Mutational analysis of a minibinder against a four-helix bundle protein

The target was a four-helix bundle protein from the Bacteroidota/Chlorobiota group.

Target sequence: MATFNTFEEITAWQKARVLCSKIQTLTTTTDLAKDYKLKDQINGSSGSIMDNIAEGFGRGGNNEFIQFLTVSLGSASECQSQLYRILDRKYINKIQFDELYFLCNEIRKIIFGLINYIQASSQKGLKFKNRNNNKNNNNSSGSNNNPLTIN

Starting minibinder sequence: DLLDFEGMTFEEAVRELARMADEGEGISEEELDQLYDFYVRNPNKASDEQMERFFELIFELVDLQ

The predicted pose of the binder on its target:
Amino acid sequence: MATFNTFEEITAWQKARVLCSKIQTLTTTTDLAKDYKLKDQINGSSGSIMDNIAEGFGRGGNNEFIQFLTVSLGSASECQSQLYRILDRKYINKIQFDELYFLCNEIRKIIFGLINYIQASSQKGLKFKNRNNNKNNNNSSGSNNNPLTIN
Amino acid sequence: DLLDFEGMTFEEAVRELARMADEGEGISEEELDQLYDFYVRNPNKASDEQMERFFELIFELVDLQ
């Protein structure tokens, strides 16, 4: 089921929440706890993934949701860059790094798919159902349906 | 027509989408939902190229309606 009534049902949000939980564990159990600036930066970037998915959903428009999902993609990349800095400062080992880096990649791929799904739905005249209570509307919205490319 | 991609690899799914596009079949709203659910279950099993091709084909199939 790809239809969402709440942002908590969105798989990308759910996996971003897991990422945030794992980042929180690092901020309290490793020497990252004492690196206040880097800790604050990665809490910010990882939290932004979750929060932009939820905010984009809450805005109710397909194009606006895509804009917020695009911000979440950028935040996931920023988080990955900060994980390199955390690894290089020896706050985590390679196994911990790989787990978190892989989770960020998984989140990015899921967000990419969600963006494309929303764009495909808009092209067919389907609207994302969080704010549109029209179950049988095939009206064109004039949306540009080009898919986003993820690097 | 419901698609059942259960048990397909990502490569097999891309081939099936390509066949559907070549035959002008198009896809329904329910089929689009099934394809998204298929994608989300194992996003790391596809190369970036397979992911891009998968959605290119979905857009072609949506246009055929």
């Amino acid at each position: 089921m790809a239809t969402f009534n709440t942002f908590e049902e969105i798989t990308a949000w759910q996996k971003a929440r897991v990422l945030c939980s794992k980042i929180q564990t690092l901020t309290t159990t490793t020497d990252l706890a004492k690196d206040y600036k880097l800790k604050d930066q990665i809490n910010g970037s990882s939290g932004s993934i979750m929060d932009n998915i939820a905010e984009g959903f809450g805005r109710g428009g397909n194009n606006e949701f895509i804009q917020f999902l695009t911000v979440s993609l950028g935040s996931a990349s920023e988080c990955q860059s900060q994980l390199y800095r955390i690894l290089d400062r020896k706050y985590i080992n390679k196994i911990q790094f790989d787990e978190l880096y892989f989770l960020c990649n998984e989140i990015r791929k899921i967000i990419f798919g969600l963006i494309n799904y929303i764009q495909a739905s808009s092209q067919k005249g389907l609207k994302f159902k969080n704010r549109n209570n029209n179950k049988n509307n095939n009206n064109s919205s004039g949306s540009n349906n080009n898919p986003l490319t993820i690097n | 027509d419901l698609l059942d991609f259960e048990g397909m690899t990502f490569e097999e799914a891309v081939r099936e989408l390509a066949r559907m596009a070549d035959e002008g079949e198009g896809i329904s709203e329910e089929e689009l939902d099934q394809l998204y659910d298929f994608y989300v279950r194992n996003p790391n099993k596809a190369s970036d190229e397979q992911m891009e091709r998968f959605f290119e084909l979905i857009f072609e199939l949506v246009d055929l309606q």

All structures and effects reported here were predicted rather than measured, and real binding may differ.

1. The binder mutation p.Ser28Asp left predicted affinity about the same. In this loop position, both serine and aspartate only grazed target Lys124, so the added negative charge apparently found no firm partner in the lysine. The starting design remained the parent.

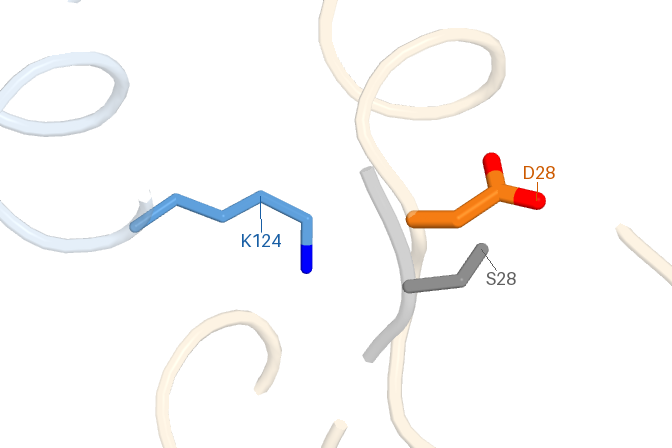
Close-up of p.Ser28Asp, with the old side chain in gray, the new one in orange and target Lys124 in blue. Only one of the repeated predictions is pictured each time, with dashes for its possible hydrogen bonds; the description keeps to bonds found in a majority of the models.

2. The p.Asp63Ser variant performed on a par with the parent in silico and was not retained. Asp63, in binder helix 3, had formed a hydrogen bond with target Gln123, which the shorter serine scarcely reached. That bond therefore seemed to contribute little.

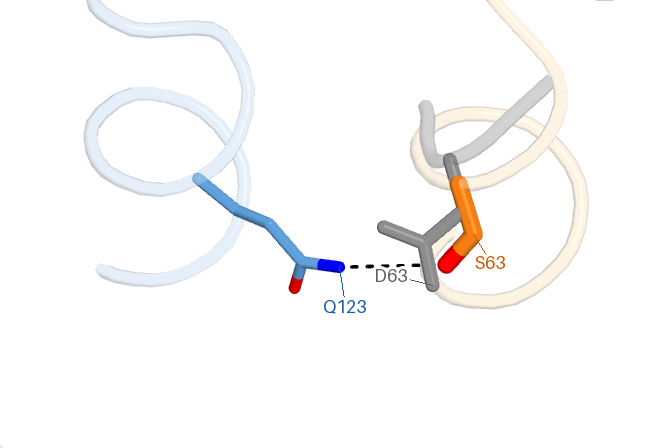
The p.Asp63Ser mutation beside target Gln123.

3. The p.Phe55Gln mutation was predicted to impair binding severely. From binder helix 3, the phenylalanine ring had rested against target Phe112, Gly113 and Asn116, whereas the glutamine variant could not be placed reliably on the target. A glycine leaves room on a helix surface for a bulky partner, and a flexible, polar amide was probably a poor substitute for the ring there. The parent was kept.

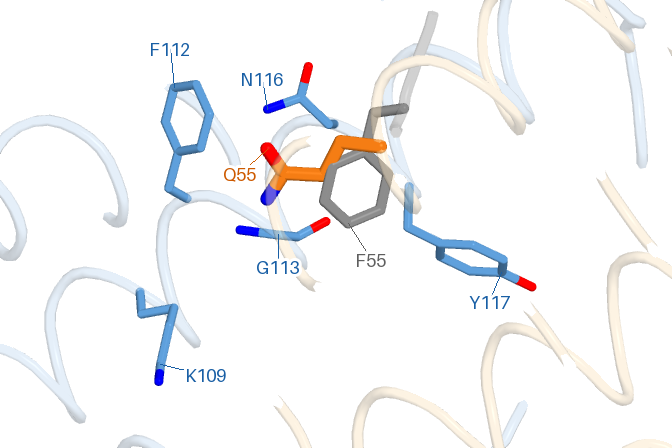
The p.Phe55Gln mutation with target Lys109, Phe112, Gly113, Asn116 and Tyr117.

4. With p.Pro43Ser, the design outperformed the parent in silico. Pro43, in binder helix 2, had packed against target Ile110, while serine only brushed that residue and target Lys109. Binder Phe59 also lost its packing against target Asn116, so the contacts did not explain the gain. One possibility was that removing proline, which restricts the backbone and lacks an amide hydrogen, eased the local helix geometry. This variant became the parent.

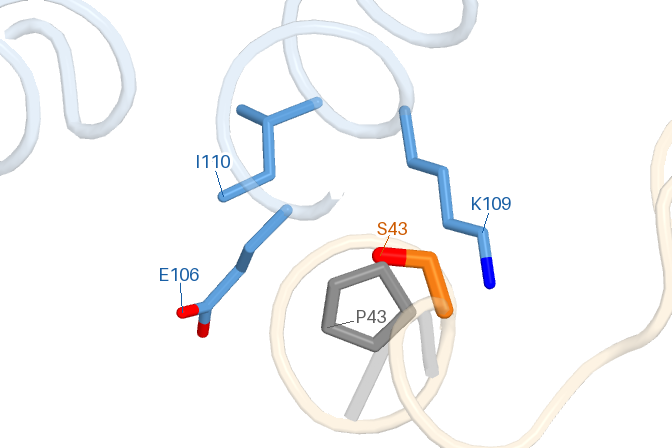
The p.Pro43Ser mutation with target Glu106, Lys109 and Ile110.

5. Introduced into the Ser43 parent, p.Phe55Gln again gave a far lower predicted affinity and was discarded. The ring had still covered target Phe112, Gly113 and Asn116, and without it no dependable binding arrangement emerged. The same result in both backgrounds suggested that this aromatic contact anchored the interface.

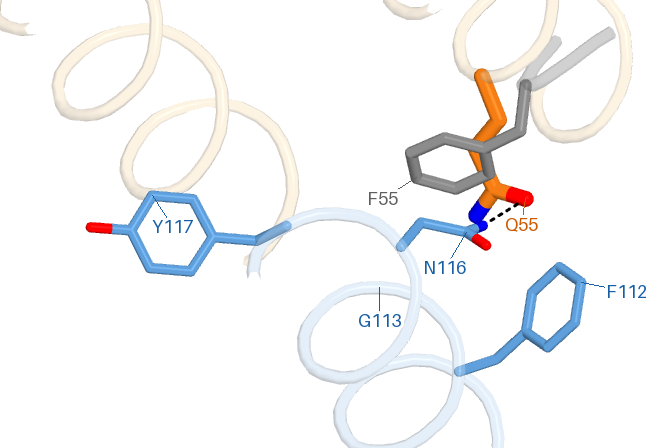
The p.Phe55Gln mutation with target Phe112, Gly113, Asn116 and Tyr117.

6. At the same position, p.Phe55Trp was predicted to stabilize the complex. Tryptophan preserved the contacts with target Phe112, Gly113 and Asn116 and extended them to target Tyr117. Elsewhere, binder Tyr36 gained packing against target Phe4, and binder Phe59 recovered its contact with target Asn116. Taken with the glutamine results, this suggested that the patch favored a broad aromatic surface, which the indole supplied more fully than the phenyl ring. Trp55 was carried forward with Ser43.

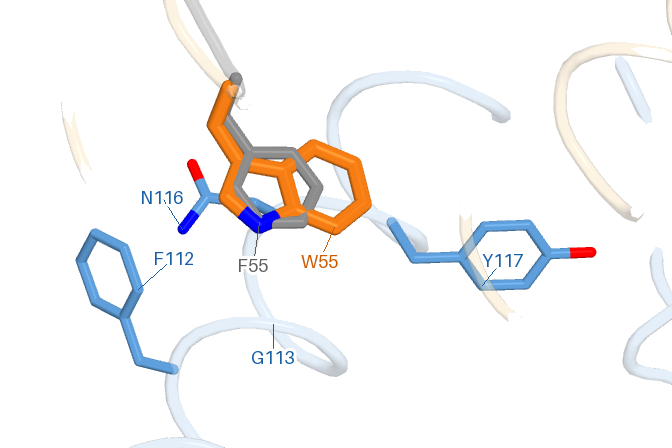
The p.Phe55Trp mutation with target Phe112, Gly113, Asn116 and Tyr117.

7. The p.Phe59Lys mutation was predicted to improve binding. One turn further along binder helix 3, phenylalanine had lain against target Asn116, Gln119, Ala120 and Gln123, a largely polar group. Lysine gave up the packing against Gln119 and Ala120 but kept that against Asn116 and Gln123. It also formed hydrogen bonds with Asn116 and Gln119, plus a backbone hydrogen bond with Gln123. This amide-rich target surface probably suited a side chain combining a long aliphatic stem with a hydrogen-bond donor. The variant, now carrying Ser43, Trp55 and Lys59, became the parent.

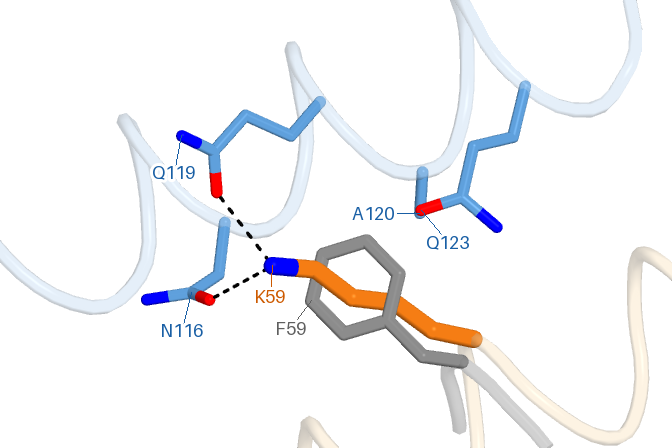
The p.Phe59Lys mutation with target Asn116, Gln119, Ala120 and Gln123.

8. By the score, p.Gln65Gly was comparable to the parent, and it was not adopted. The binder's C-terminal residue made only glancing contact with target Lys124 as either glutamine or glycine, consistent with a side chain that added little to the interface.

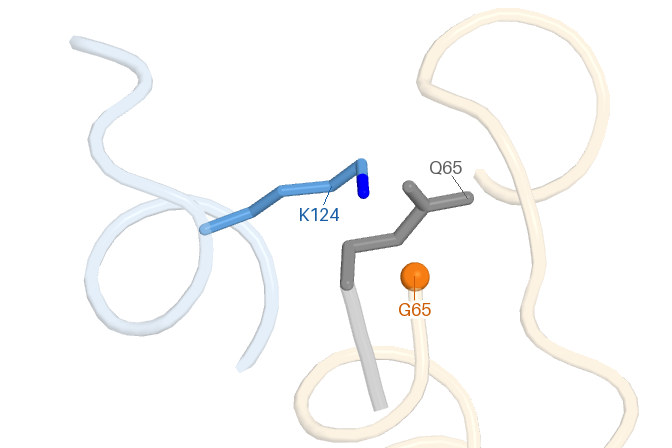
The p.Gln65Gly mutation beside target Lys124.

9. The p.Tyr36Asn variant underperformed in silico. From binder helix 2, tyrosine had spanned Ala2 and Phe4 in the target's N-terminal loop and Gly113, Leu114 and Tyr117 on a target helix. Asparagine retained only the contact with Tyr117. The small amide was presumably unable to bridge the two parts of this mostly nonpolar surface, and Tyr36 was kept.

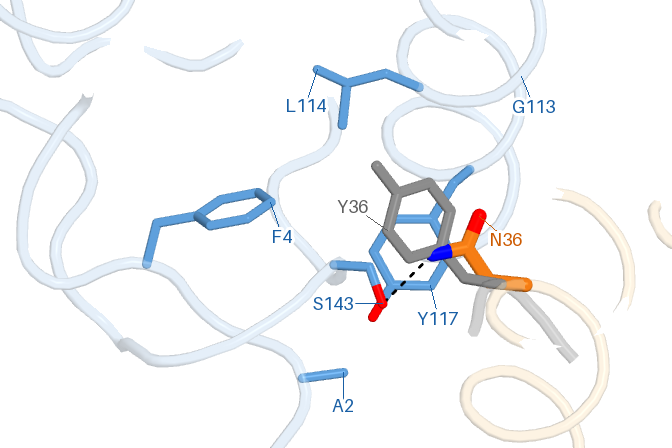
The p.Tyr36Asn mutation with target Ala2, Phe4, Gly113, Leu114, Tyr117 and Ser143.

10. Predicted affinity was essentially unchanged by p.Ser47Thr. Neither residue at this binder loop position engaged the target consistently, so the extra methyl group likely had nothing on the target to pack against. The parent was retained.

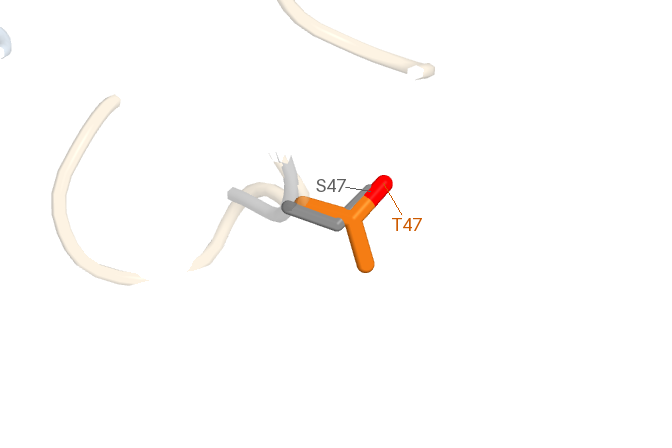
The p.Ser47Thr mutation, with no target residue close enough to be drawn.

11. The p.Asp37Asn mutation was predicted neither to stabilize nor to destabilize the complex, and was set aside. In binder helix 2, aspartate and the similarly sized asparagine both leaned on target Met1, implying that this contact did not depend on a negative charge.

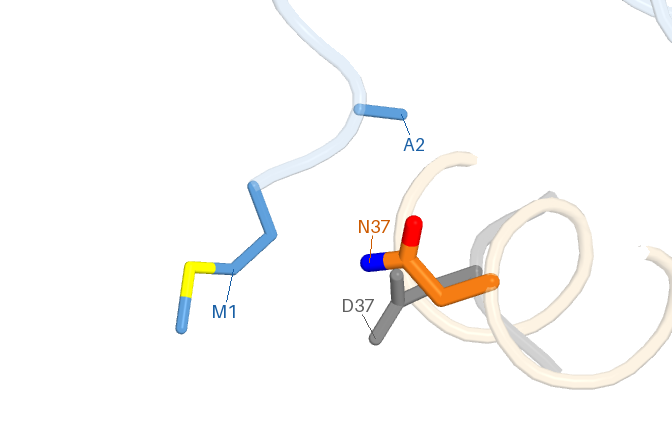
The p.Asp37Asn mutation with target Met1 and Ala2.

12. Repeated on the current parent, p.Ser28Asp again made no appreciable difference in silico. Contact between this binder loop residue and target Lys124 stayed marginal with either side chain, as it had in the starting design. Ser28 was kept.

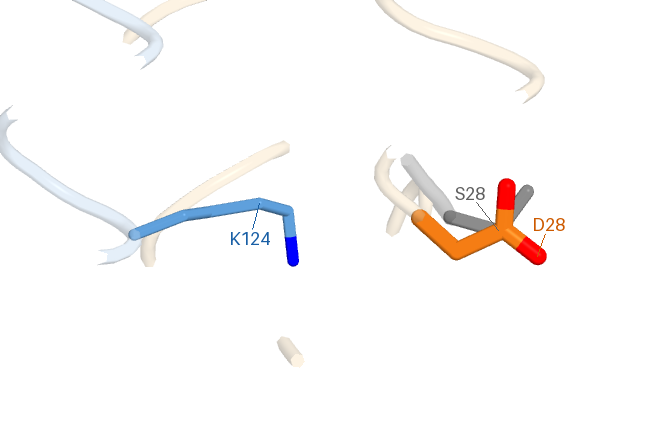
The p.Ser28Asp mutation beside target Lys124.

13. The p.Asn44Ser variant roughly matched the parent by the score and did not replace it. Asn44, in binder helix 2, had packed against target Glu106, whereas serine lightly touched target Phe102, Glu106 and Lys109. The asparagine contact thus appeared dispensable.

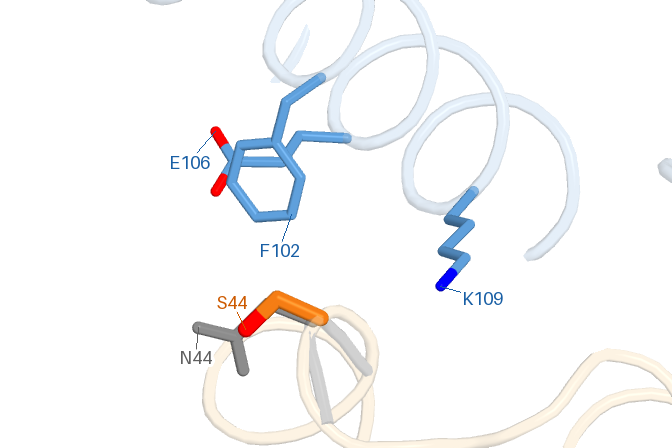
The p.Asn44Ser mutation with target Phe102, Glu106 and Lys109, shown with the old binder superimposed on the new pose.

14. For p.Glu49Ala, predicted binding stayed about level. This position in binder helix 3 had no persistent contact with the target before or after, which probably explained why removing its charge mattered so little. The mutation was not carried forward.

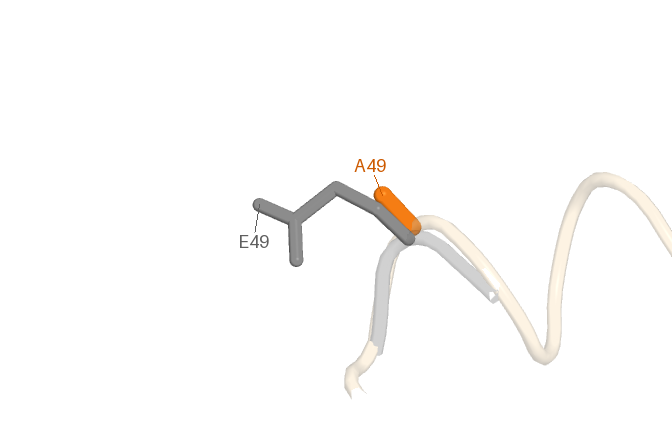
The p.Glu49Ala mutation, with no target residue near enough to be shown.

15. The p.Tyr39Asn mutation was predicted to destabilize the complex. Tyr39, in binder helix 2, had hydrogen-bonded to the backbone of target Lys109 and packed against that residue and target Gly113. Asparagine merely skimmed target Lys109, Ile110 and Gly113. Although also capable of hydrogen bonding, it probably lacked the reach and flat surface of tyrosine, and new packing between binder Val40 and target Ile110 did not make up the loss. The parent was kept.

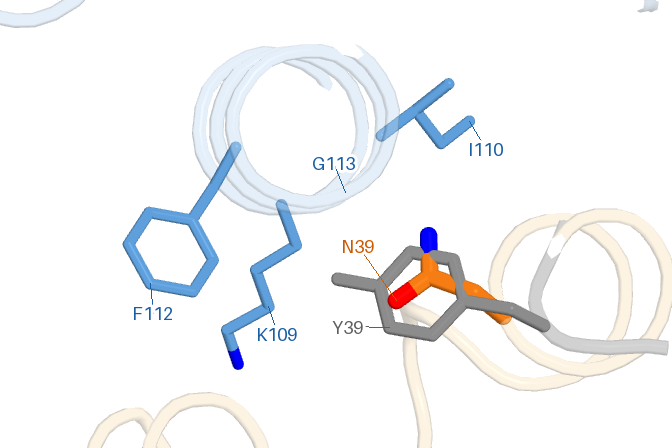
The p.Tyr39Asn mutation with target Lys109, Ile110, Phe112 and Gly113.

16. In silico, p.Glu29Ser performed much like the parent and was not retained. Glutamate in binder helix 2 had only brushed target Lys124, and serine made similarly faint contact with target Lys124 and Leu126, suggesting a peripheral position.

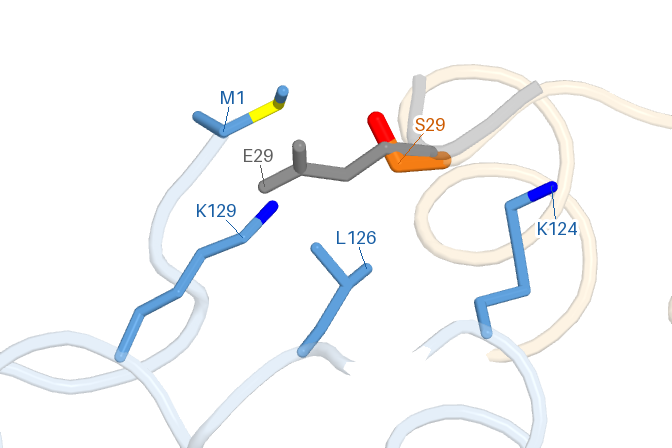
The p.Glu29Ser mutation with target Met1, Lys124, Leu126 and Lys129.

The best design overall was variant 7, p.Pro43Ser + p.Phe55Trp + p.Phe59Lys. Its predicted affinity was far higher than that of the starting design, and its interface was modelled with confidence.

Final minibinder sequence: DLLDFEGMTFEEAVRELARMADEGEGISEEELDQLYDFYVRNSNKASDEQMERFWELIKELVDLQ

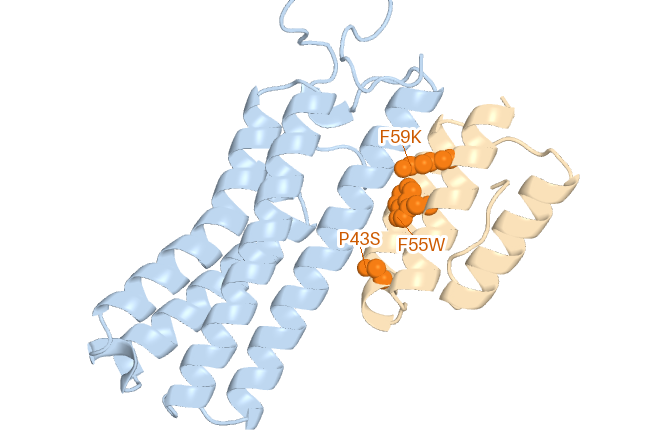
The whole final complex, with the target in pale blue, the binder in pale orange and the side chains that differ from the start as orange spheres.

Taken together, the predictions favored a binder that surrounded target Gly113 with large aromatic side chains. Binder Trp55 covered the patch formed with target Phe112, Asn116 and Tyr117, binder Tyr36 linked the target helix to the N-terminal loop, and binder Tyr39 combined packing with a hydrogen bond to the target Lys109 backbone. Opposite the polar target residues Asn116, Gln119 and Gln123, hydrogen-bonding lysine was preferred to phenylalanine at binder position 59. Serine was preferred to proline at position 43, possibly for backbone reasons.

Binder Ile27, Leu32, Asp33, Met51 and Val62 also contacted the target in both the starting and final models, but their preferences were not tested. The mutations tried at binder positions 28, 29, 37, 44, 47, 49, 63 and 65 were tolerated without clear predicted benefit. The change to avoid, according to the predictions, was replacing an aromatic ring at position 36, 39 or, above all, 55 with a smaller polar amide.